Sequence edits in a minibinder against a Shewanella Imm26 family immunity protein

Target, the Shewanella Imm26 family immunity protein: MSKLLNLIEGDIYSIPLFLSTEPDNKSFSRYKFGKEGEKFVFCRVISDLKGSGELIEVFNCISNFDVDIFKVISSPLVFPALAITGDGIYKKRWRRVGGKEDYVYDKVRDSNFNNINLFENNEPVKIWRASHLEQRIIDALASNK

Starting minibinder: MIIPVLTDDEKDIIKQAKKLGAAIVEKEEKEKYIEFIAKTKDGDTYLFIDPKEGGGITLYKLN

Computed backbone of the complex, before any changes:
């Protein structure tokens, strides 16, 4: 058993908009998503290097758990692609809802990750855990830009 | 089956350092956060700031 994920480029995960106050070390493997009123956004795994896809893009597409993948990938991004630790995926808080088998993936066309320079302008890089990224997404959606 | 001895936070830091081509060379616990220093074979030095109460990891490139 390994806590390190082998994330696949192009895989799409649900991100719940109702769990941001839950601690990151809590496992959700027994949670049954899809209850009435539960809302999600969705992210796509992007790898700028080999290994796990720790960089993601978050789509501005709010939906129930049973989502149309084409609608997700056709939506604009909430903000530029960002790095995650992977804890949400490992803890089953973020569930895989699709991947390259569900749509025609073209990394150049379908990702804004190309040309990201992580250290431009001497700014530090933030690597997000699940609960805080969920809250950042909620805040960004509330600003409605 | 392999049972890791590392905490989830330490695994996150090690994974991110490997993505940079770096290995952790120092760990220092502070009151509210843990500092990790990682170095590459080419002499780059990175500082990870990991808050104890959770949240995002902040990564600085020191050189």
């Amino acid at each position: 058993m390994s806590k390190l994920l082998n994330l696949i480029e192009g895989d799409i995960y649900s991100i719940p908009l109702f769990l941001s106050t839950e601690p990151d070390n809590k496992s959700f493997s027994r949670y049954k998503f899809g209850k009435e009123g539960e809302k999600f956004v969705f992210c796509r795994v992007i790898s700028d290097l080999k290994g796990s896809g720790e960089l993601i893009e978050v789509f501005n597409c709010i939906s129930n758990f049973d989502v149309d993948i084409f609608k997700v990938i056709s939506s604009p991004l909430v903000f530029p692609a960002l790095a995650i630790t992977g804890d949400g995926i490992y803890k089953k808080r973020w569930r895989r809802v699709g991947g390259k088998e569900d749509y025609v993936y073209d990394k150049v066309r379908d990702s804004n990750f190309n040309n990201i320079n992580l250290f431009e302008n001497n700014e530090p890089v933030k690597i997000w855990r699940a609960s805080h990224l969920e809250q950042r997404i909620i805040d960004a959606l509330a600003s409605n830009k | 089956m392999i049972i890791p001895v590392l905490t989830d936070d330490e695994k996150d830091i090690i994974k991110q350092a490997k993505k940079l081509g770096a290995a952790i060379v120092e760990k220092e616990e502070k009151e509210k956060y843990i500092e990790f220093i990682a170095k590459t074979k080419d002499g780059d030095t990175y500082l990870f700031i990991d808050p104890k109460e959770g949240g995002g990891i902040t990564l600085y490139k020191l050189n």

All structures and binding effects here were inferred by computation, not observed in experiments.

The first variant combined Tyr46His and Leu59Arg and was predicted to bind more weakly than the starting design. Both original strand residues had rested against the target's Phe119, and Leu59 also met its Val125 and Ile127. The variant could not be placed reliably. Polar side chains probably suited this hydrophobic patch poorly, though either edit could have been responsible.

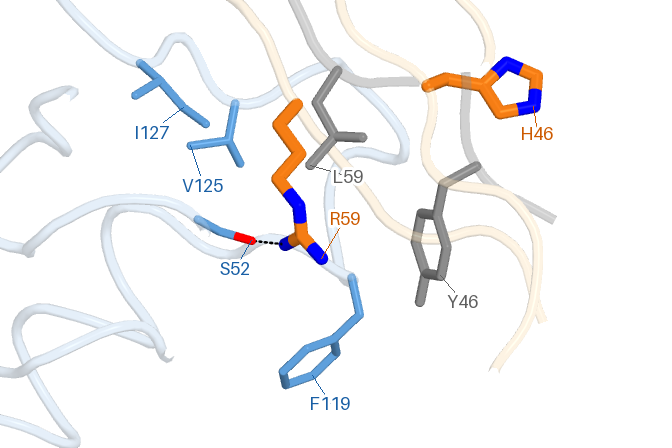
Leu59Arg and Tyr46His near target Ser52, Phe119, Val125 and Ile127, with old side chains gray, new ones orange and target residues blue. Each close-up shows one of several predicted models, with close polar atoms joined by dashes; the text goes by what most predictions agree on, which may be fewer bonds.

Lys15Gln, in the binder's first helix, left predicted binding about the same. Lysine had formed a salt bridge with target Glu54 and a hydrogen bond to the Thr85 backbone, whereas glutamine leaned on target Leu4. The charge seemed dispensable, and the starting design remained the parent sequence.

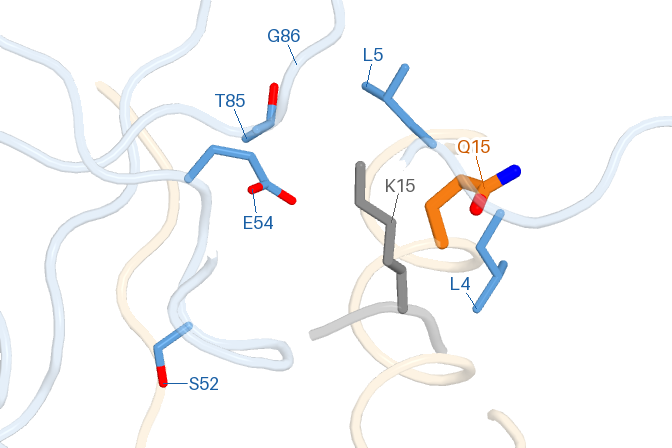
Lys15Gln with target Leu4, Glu54 and Thr85.

Thr58Gln, in the binder's fourth strand, was expected to hurt. Threonine had touched target Pro124 and hydrogen-bonded to Lys126. No dependable model of the complex emerged, but a longer, more flexible side chain may have fitted this strand less well.

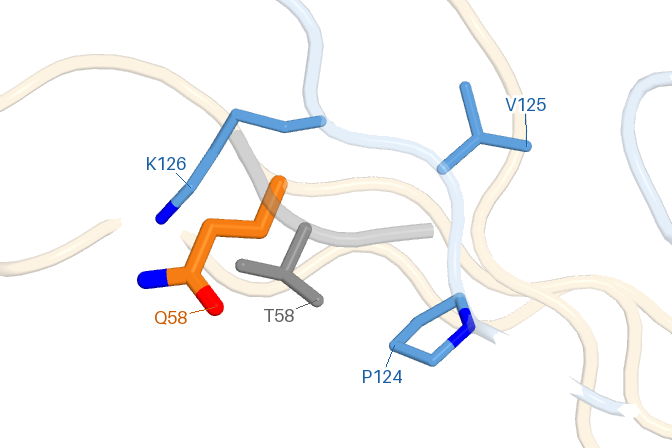
Thr58Gln overlaid on the parent's pose, with target Pro124, Val125 and Lys126.

Asp8Leu with Thr58Val was also predicted to weaken binding, and its placement was uncertain. The pair removed a loop carboxylate that had paired with target Lys91 and the hydroxyl that had reached target Lys126. Either polar loss might have mattered.

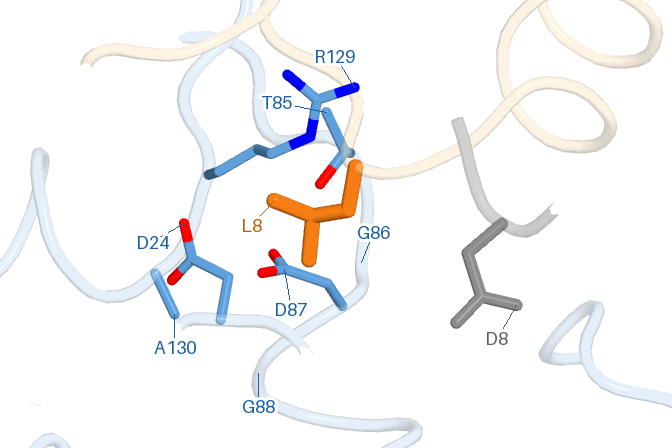
Asp8Leu overlaid on the parent's pose, with target Thr85, Asp87 and Arg129.

Lys15Leu with Leu20Tyr, both in the first helix, was predicted to bind much more tightly. Leu15 gave up lysine's polar contacts and only grazed target Leu5. Leu20 had made no lasting contact, but Tyr20 lay against target Lys50, Gly51 and Phe119 and hydrogen-bonded to Ser52. A large ring tipped with a hydroxyl plausibly suited this partly polar surface, although neither edit was tested alone. This variant became the parent sequence.

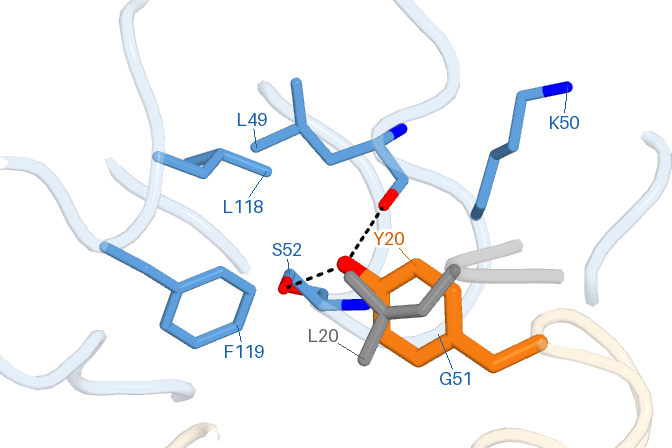
Leu20Tyr with target Lys50, Gly51, Ser52 and Phe119.

Gln16Arg, in the same helix, was expected to help. Glutamine had contacted target Gly51 and Ile127. Arginine formed a salt bridge with target Glu54, hydrogen-bonded to the backbone of Lys50 and Thr85, and lay along Gly51 and Gly53. Its reach and positive charge apparently matched this acidic, backbone-lined site. The binder's Leu15 also settled against target Tyr90, and the edit was carried forward.

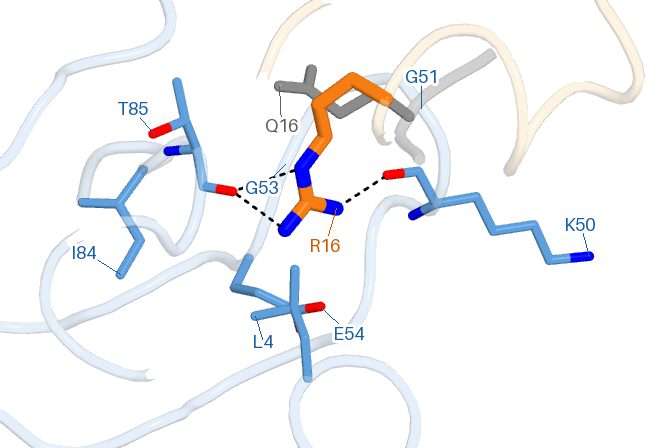
Gln16Arg with target Lys50, Gly51, Glu54 and Thr85.

Pairing Glu10Pro with Arg16His gave much weaker predicted binding and no trustworthy placement. Histidine, shorter and mostly neutral, was unlikely to reproduce arginine's bonds. Glu10, in a loop, had only brushed target Arg129, but its replacement could also have contributed.

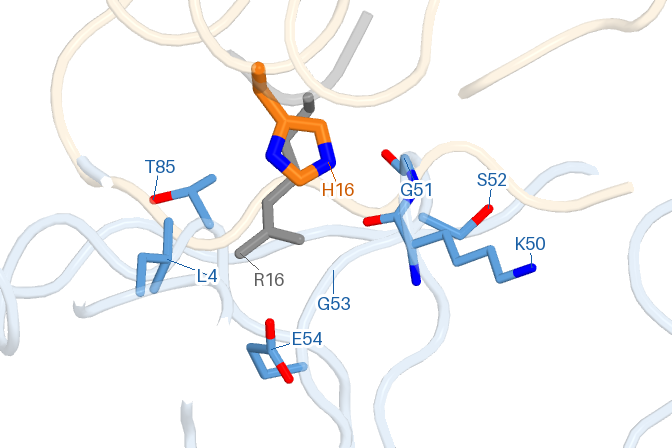
Arg16His overlaid on the parent's pose, with target Lys50, Glu54 and Thr85.

Lys11Arg with Leu59Glu was expected to hurt badly. Lys11, in the first helix, had been marginal to the interface, near target Met1 and Tyr90, while Leu59 had nestled among target Ser52, Phe119 and Ile127. The binding mode became unclear. As in the first variant, putting a charge in that largely nonpolar spot was the likelier cause.

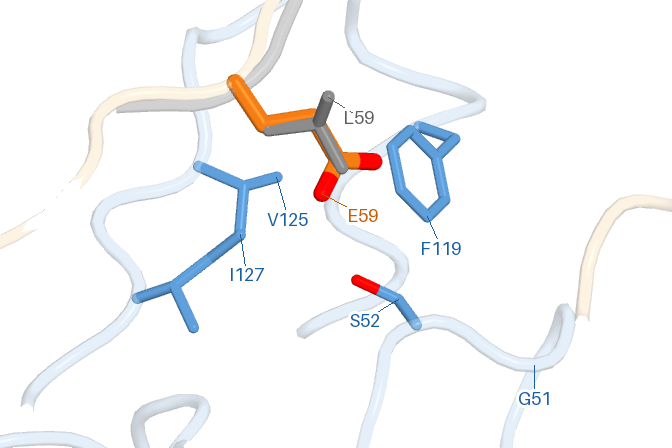
Leu59Glu with target Ser52, Phe119, Val125 and Ile127.

The variant carrying Glu53Ser and Lys61Pro was predicted to bind far more weakly. Glu53, in a loop, had scarcely reached target His132, and Lys61 had rested on target Phe119. Proline lacks a backbone NH and may have distorted the fourth strand, but no reliable complex was available to show this.

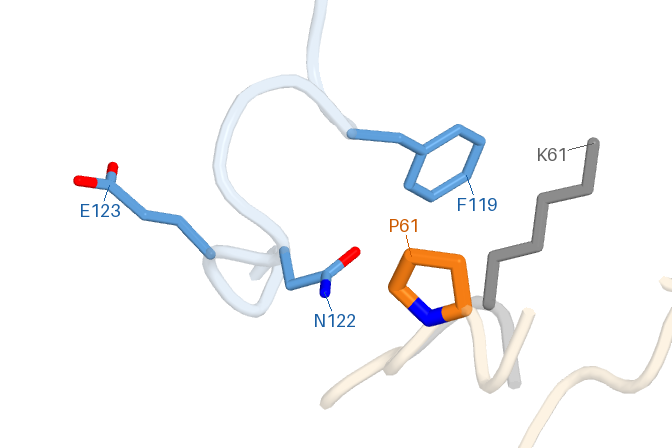
Lys61Pro with target Phe119, Asn122 and Glu123.

Asp9Asn with Gly56Leu, both in loops, was expected to hurt greatly. Asp9 had hydrogen-bonded to target Asn25 and, through backbone, to Arg129. Gly56 had skimmed target Lys126, Ile127 and Trp128. With the variant's position unresolved, the lost charge and a poorly accommodated leucine were both possible causes.

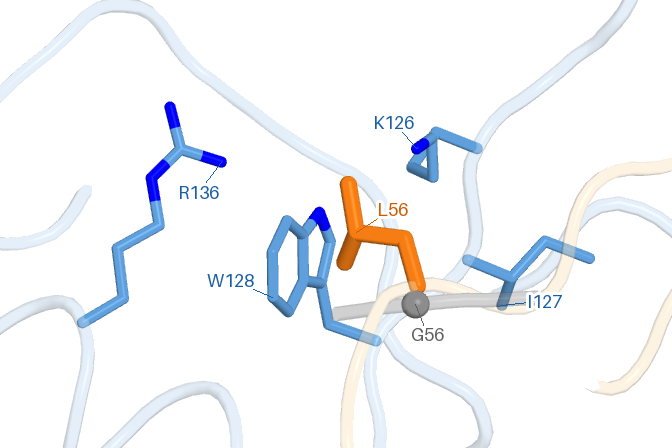
Gly56Leu overlaid on the parent's pose, with target Lys126, Ile127 and Trp128.

Glu10Gln alone was predicted to bind much more weakly, again without a dependable complex. Glutamate's faint contact with target Arg129 did not explain so large an effect, though its negative charge may have mattered. The result also cautioned against blaming histidine alone for the Glu10Pro and Arg16His outcome.

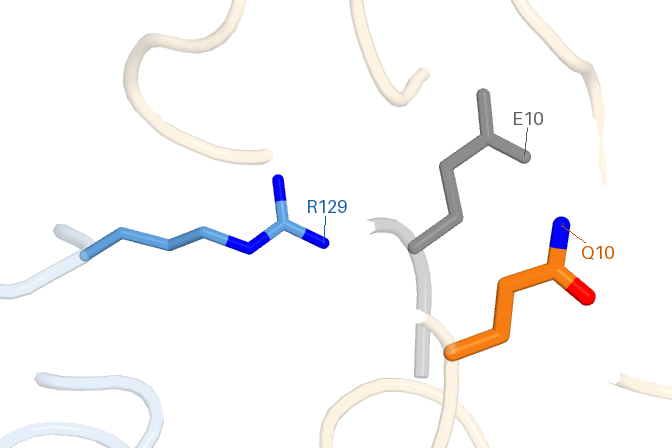
Glu10Gln with target Arg129.

Leu15Tyr made little difference to predicted binding and was not kept. Leucine had leaned on target Tyr90, whereas tyrosine met target Met1 and Ser2, apparently an even exchange. The binder's Asp9 also traded its hydrogen bonds for a salt bridge with target Arg129.

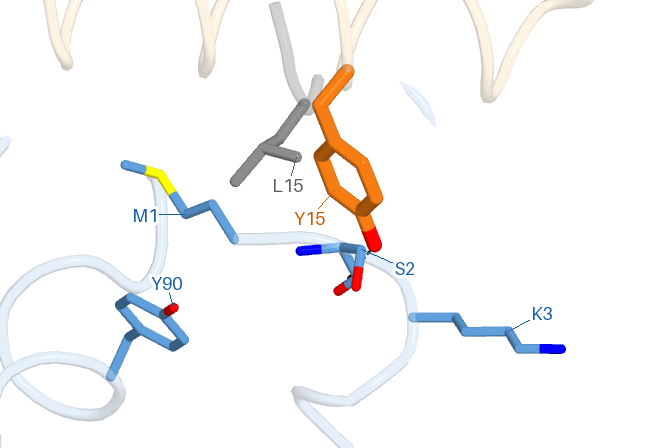
Leu15Tyr with target Met1, Ser2 and Tyr90.

Tyr20Met with Ile57Asp was expected to hurt severely. Methionine kept only the contact with target Gly51, losing tyrosine's hydrogen bonds and its hold on Lys50 and Phe119. In the fourth strand, Asp57 preserved the backbone pairing with target Ile127 but lost isoleucine's contact with Arg129. Both edits reduced packing, so neither could be singled out.

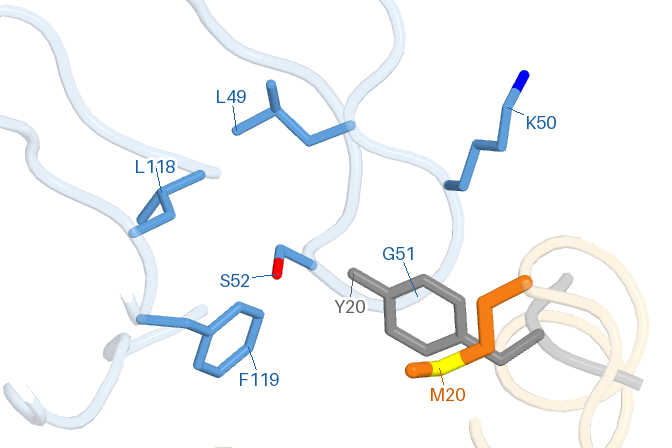
Tyr20Met with target Lys50, Gly51, Ser52 and Phe119.

Arg16Asn with Ile57Met was likewise predicted to bind much more weakly, and could not be positioned with confidence. Asparagine could not form the salt bridge to target Glu54, and methionine replaced a branched, strand-favoring residue beside target Arg129. Either could have been costly.

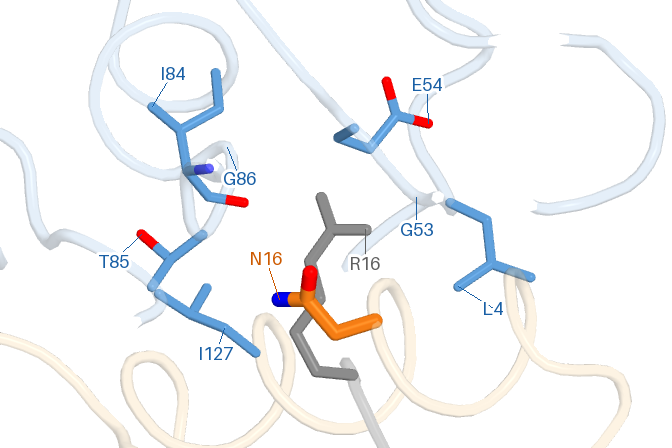
Arg16Asn with target Gly53, Glu54 and Thr85.

Asp50Glu with Gly56Pro was predicted to bind more tightly. In the third strand, the longer Glu50 kept the salt bridge to target Arg129 and also lay against that residue. Pro56 sat against target Lys126 and Trp128, which glycine had hardly reached, and may have stiffened the loop. The binder's Thr58 also regained its hydrogen bond to target Lys126. The benefit could not be divided between the edits, and both entered the parent sequence.

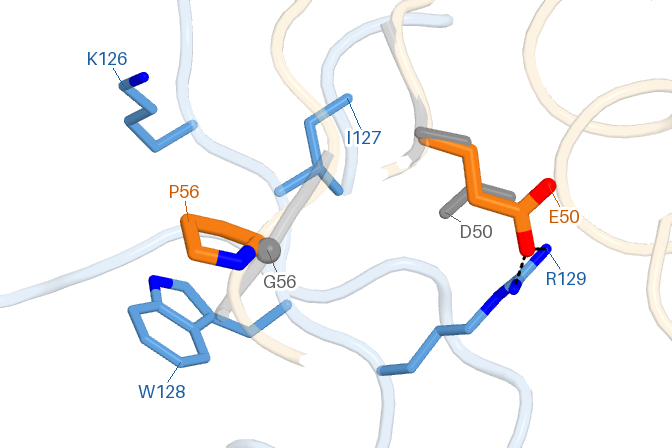
Gly56Pro and Asp50Glu with target Lys126, Trp128 and Arg129.

Leu15Ser was expected to hurt substantially. Leucine had touched target Tyr90, but serine held no persistent contact, and the binder's Asp12 lost its grip on target Thr85. Since glutamine and tyrosine had been tolerated in earlier parent sequences, serine was probably too small or too poor a helix former.

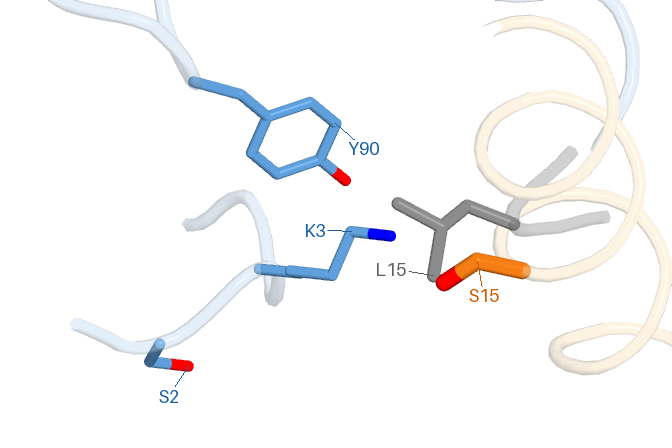
Leu15Ser with target Ser2, Lys3 and Tyr90.

The best design overall carried Lys15Leu, Gln16Arg, Leu20Tyr, Asp50Glu and Gly56Pro, and was predicted to bind much more tightly than the start, with a confidently modelled interface.

Final minibinder: MIIPVLTDDEKDIILRAKKYGAAIVEKEEKEKYIEFIAKTKDGDTYLFIEPKEGGPITLYKLN

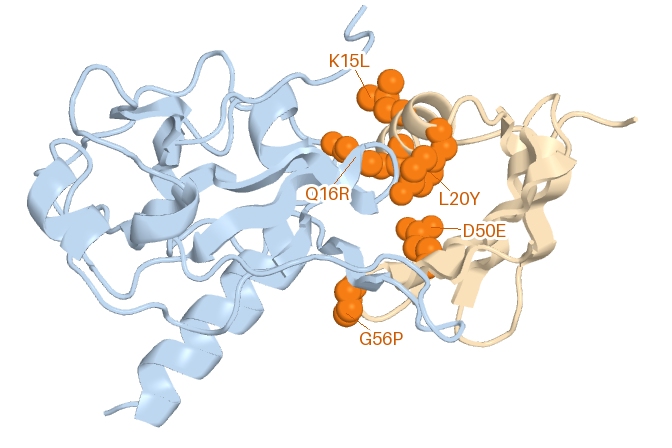
The whole final complex, with the target pale blue, the binder pale orange and side chains that differ from the start as orange spheres.

For this target, the predictions favored a binder whose helix and edge strand both engaged the surface. In the helix, they favored arginine at 16 for target Glu54 and nearby backbone, tyrosine at 20 for target Lys50 through Ser52 and Phe119, and a sizeable side chain at 15. In the strand, Ile57 and Leu59 paired with the backbone of target Ile127 and Val125, and threonine was preferred at 58. The binder's Tyr46, Leu59 and Lys61 covered target Phe119, its Asp12 and Glu50 paired with target Arg129, and its Pro56 met target Trp128.

The clearest things to avoid, each tested alone, were serine at binder position 15 and glutamine at 10 or 58. On the less certain evidence of paired edits, the predictions also disfavored a charge at 59, shorter side chains at 16, leucine at 56, proline at 61, and replacing Asp9, Tyr20 or Ile57.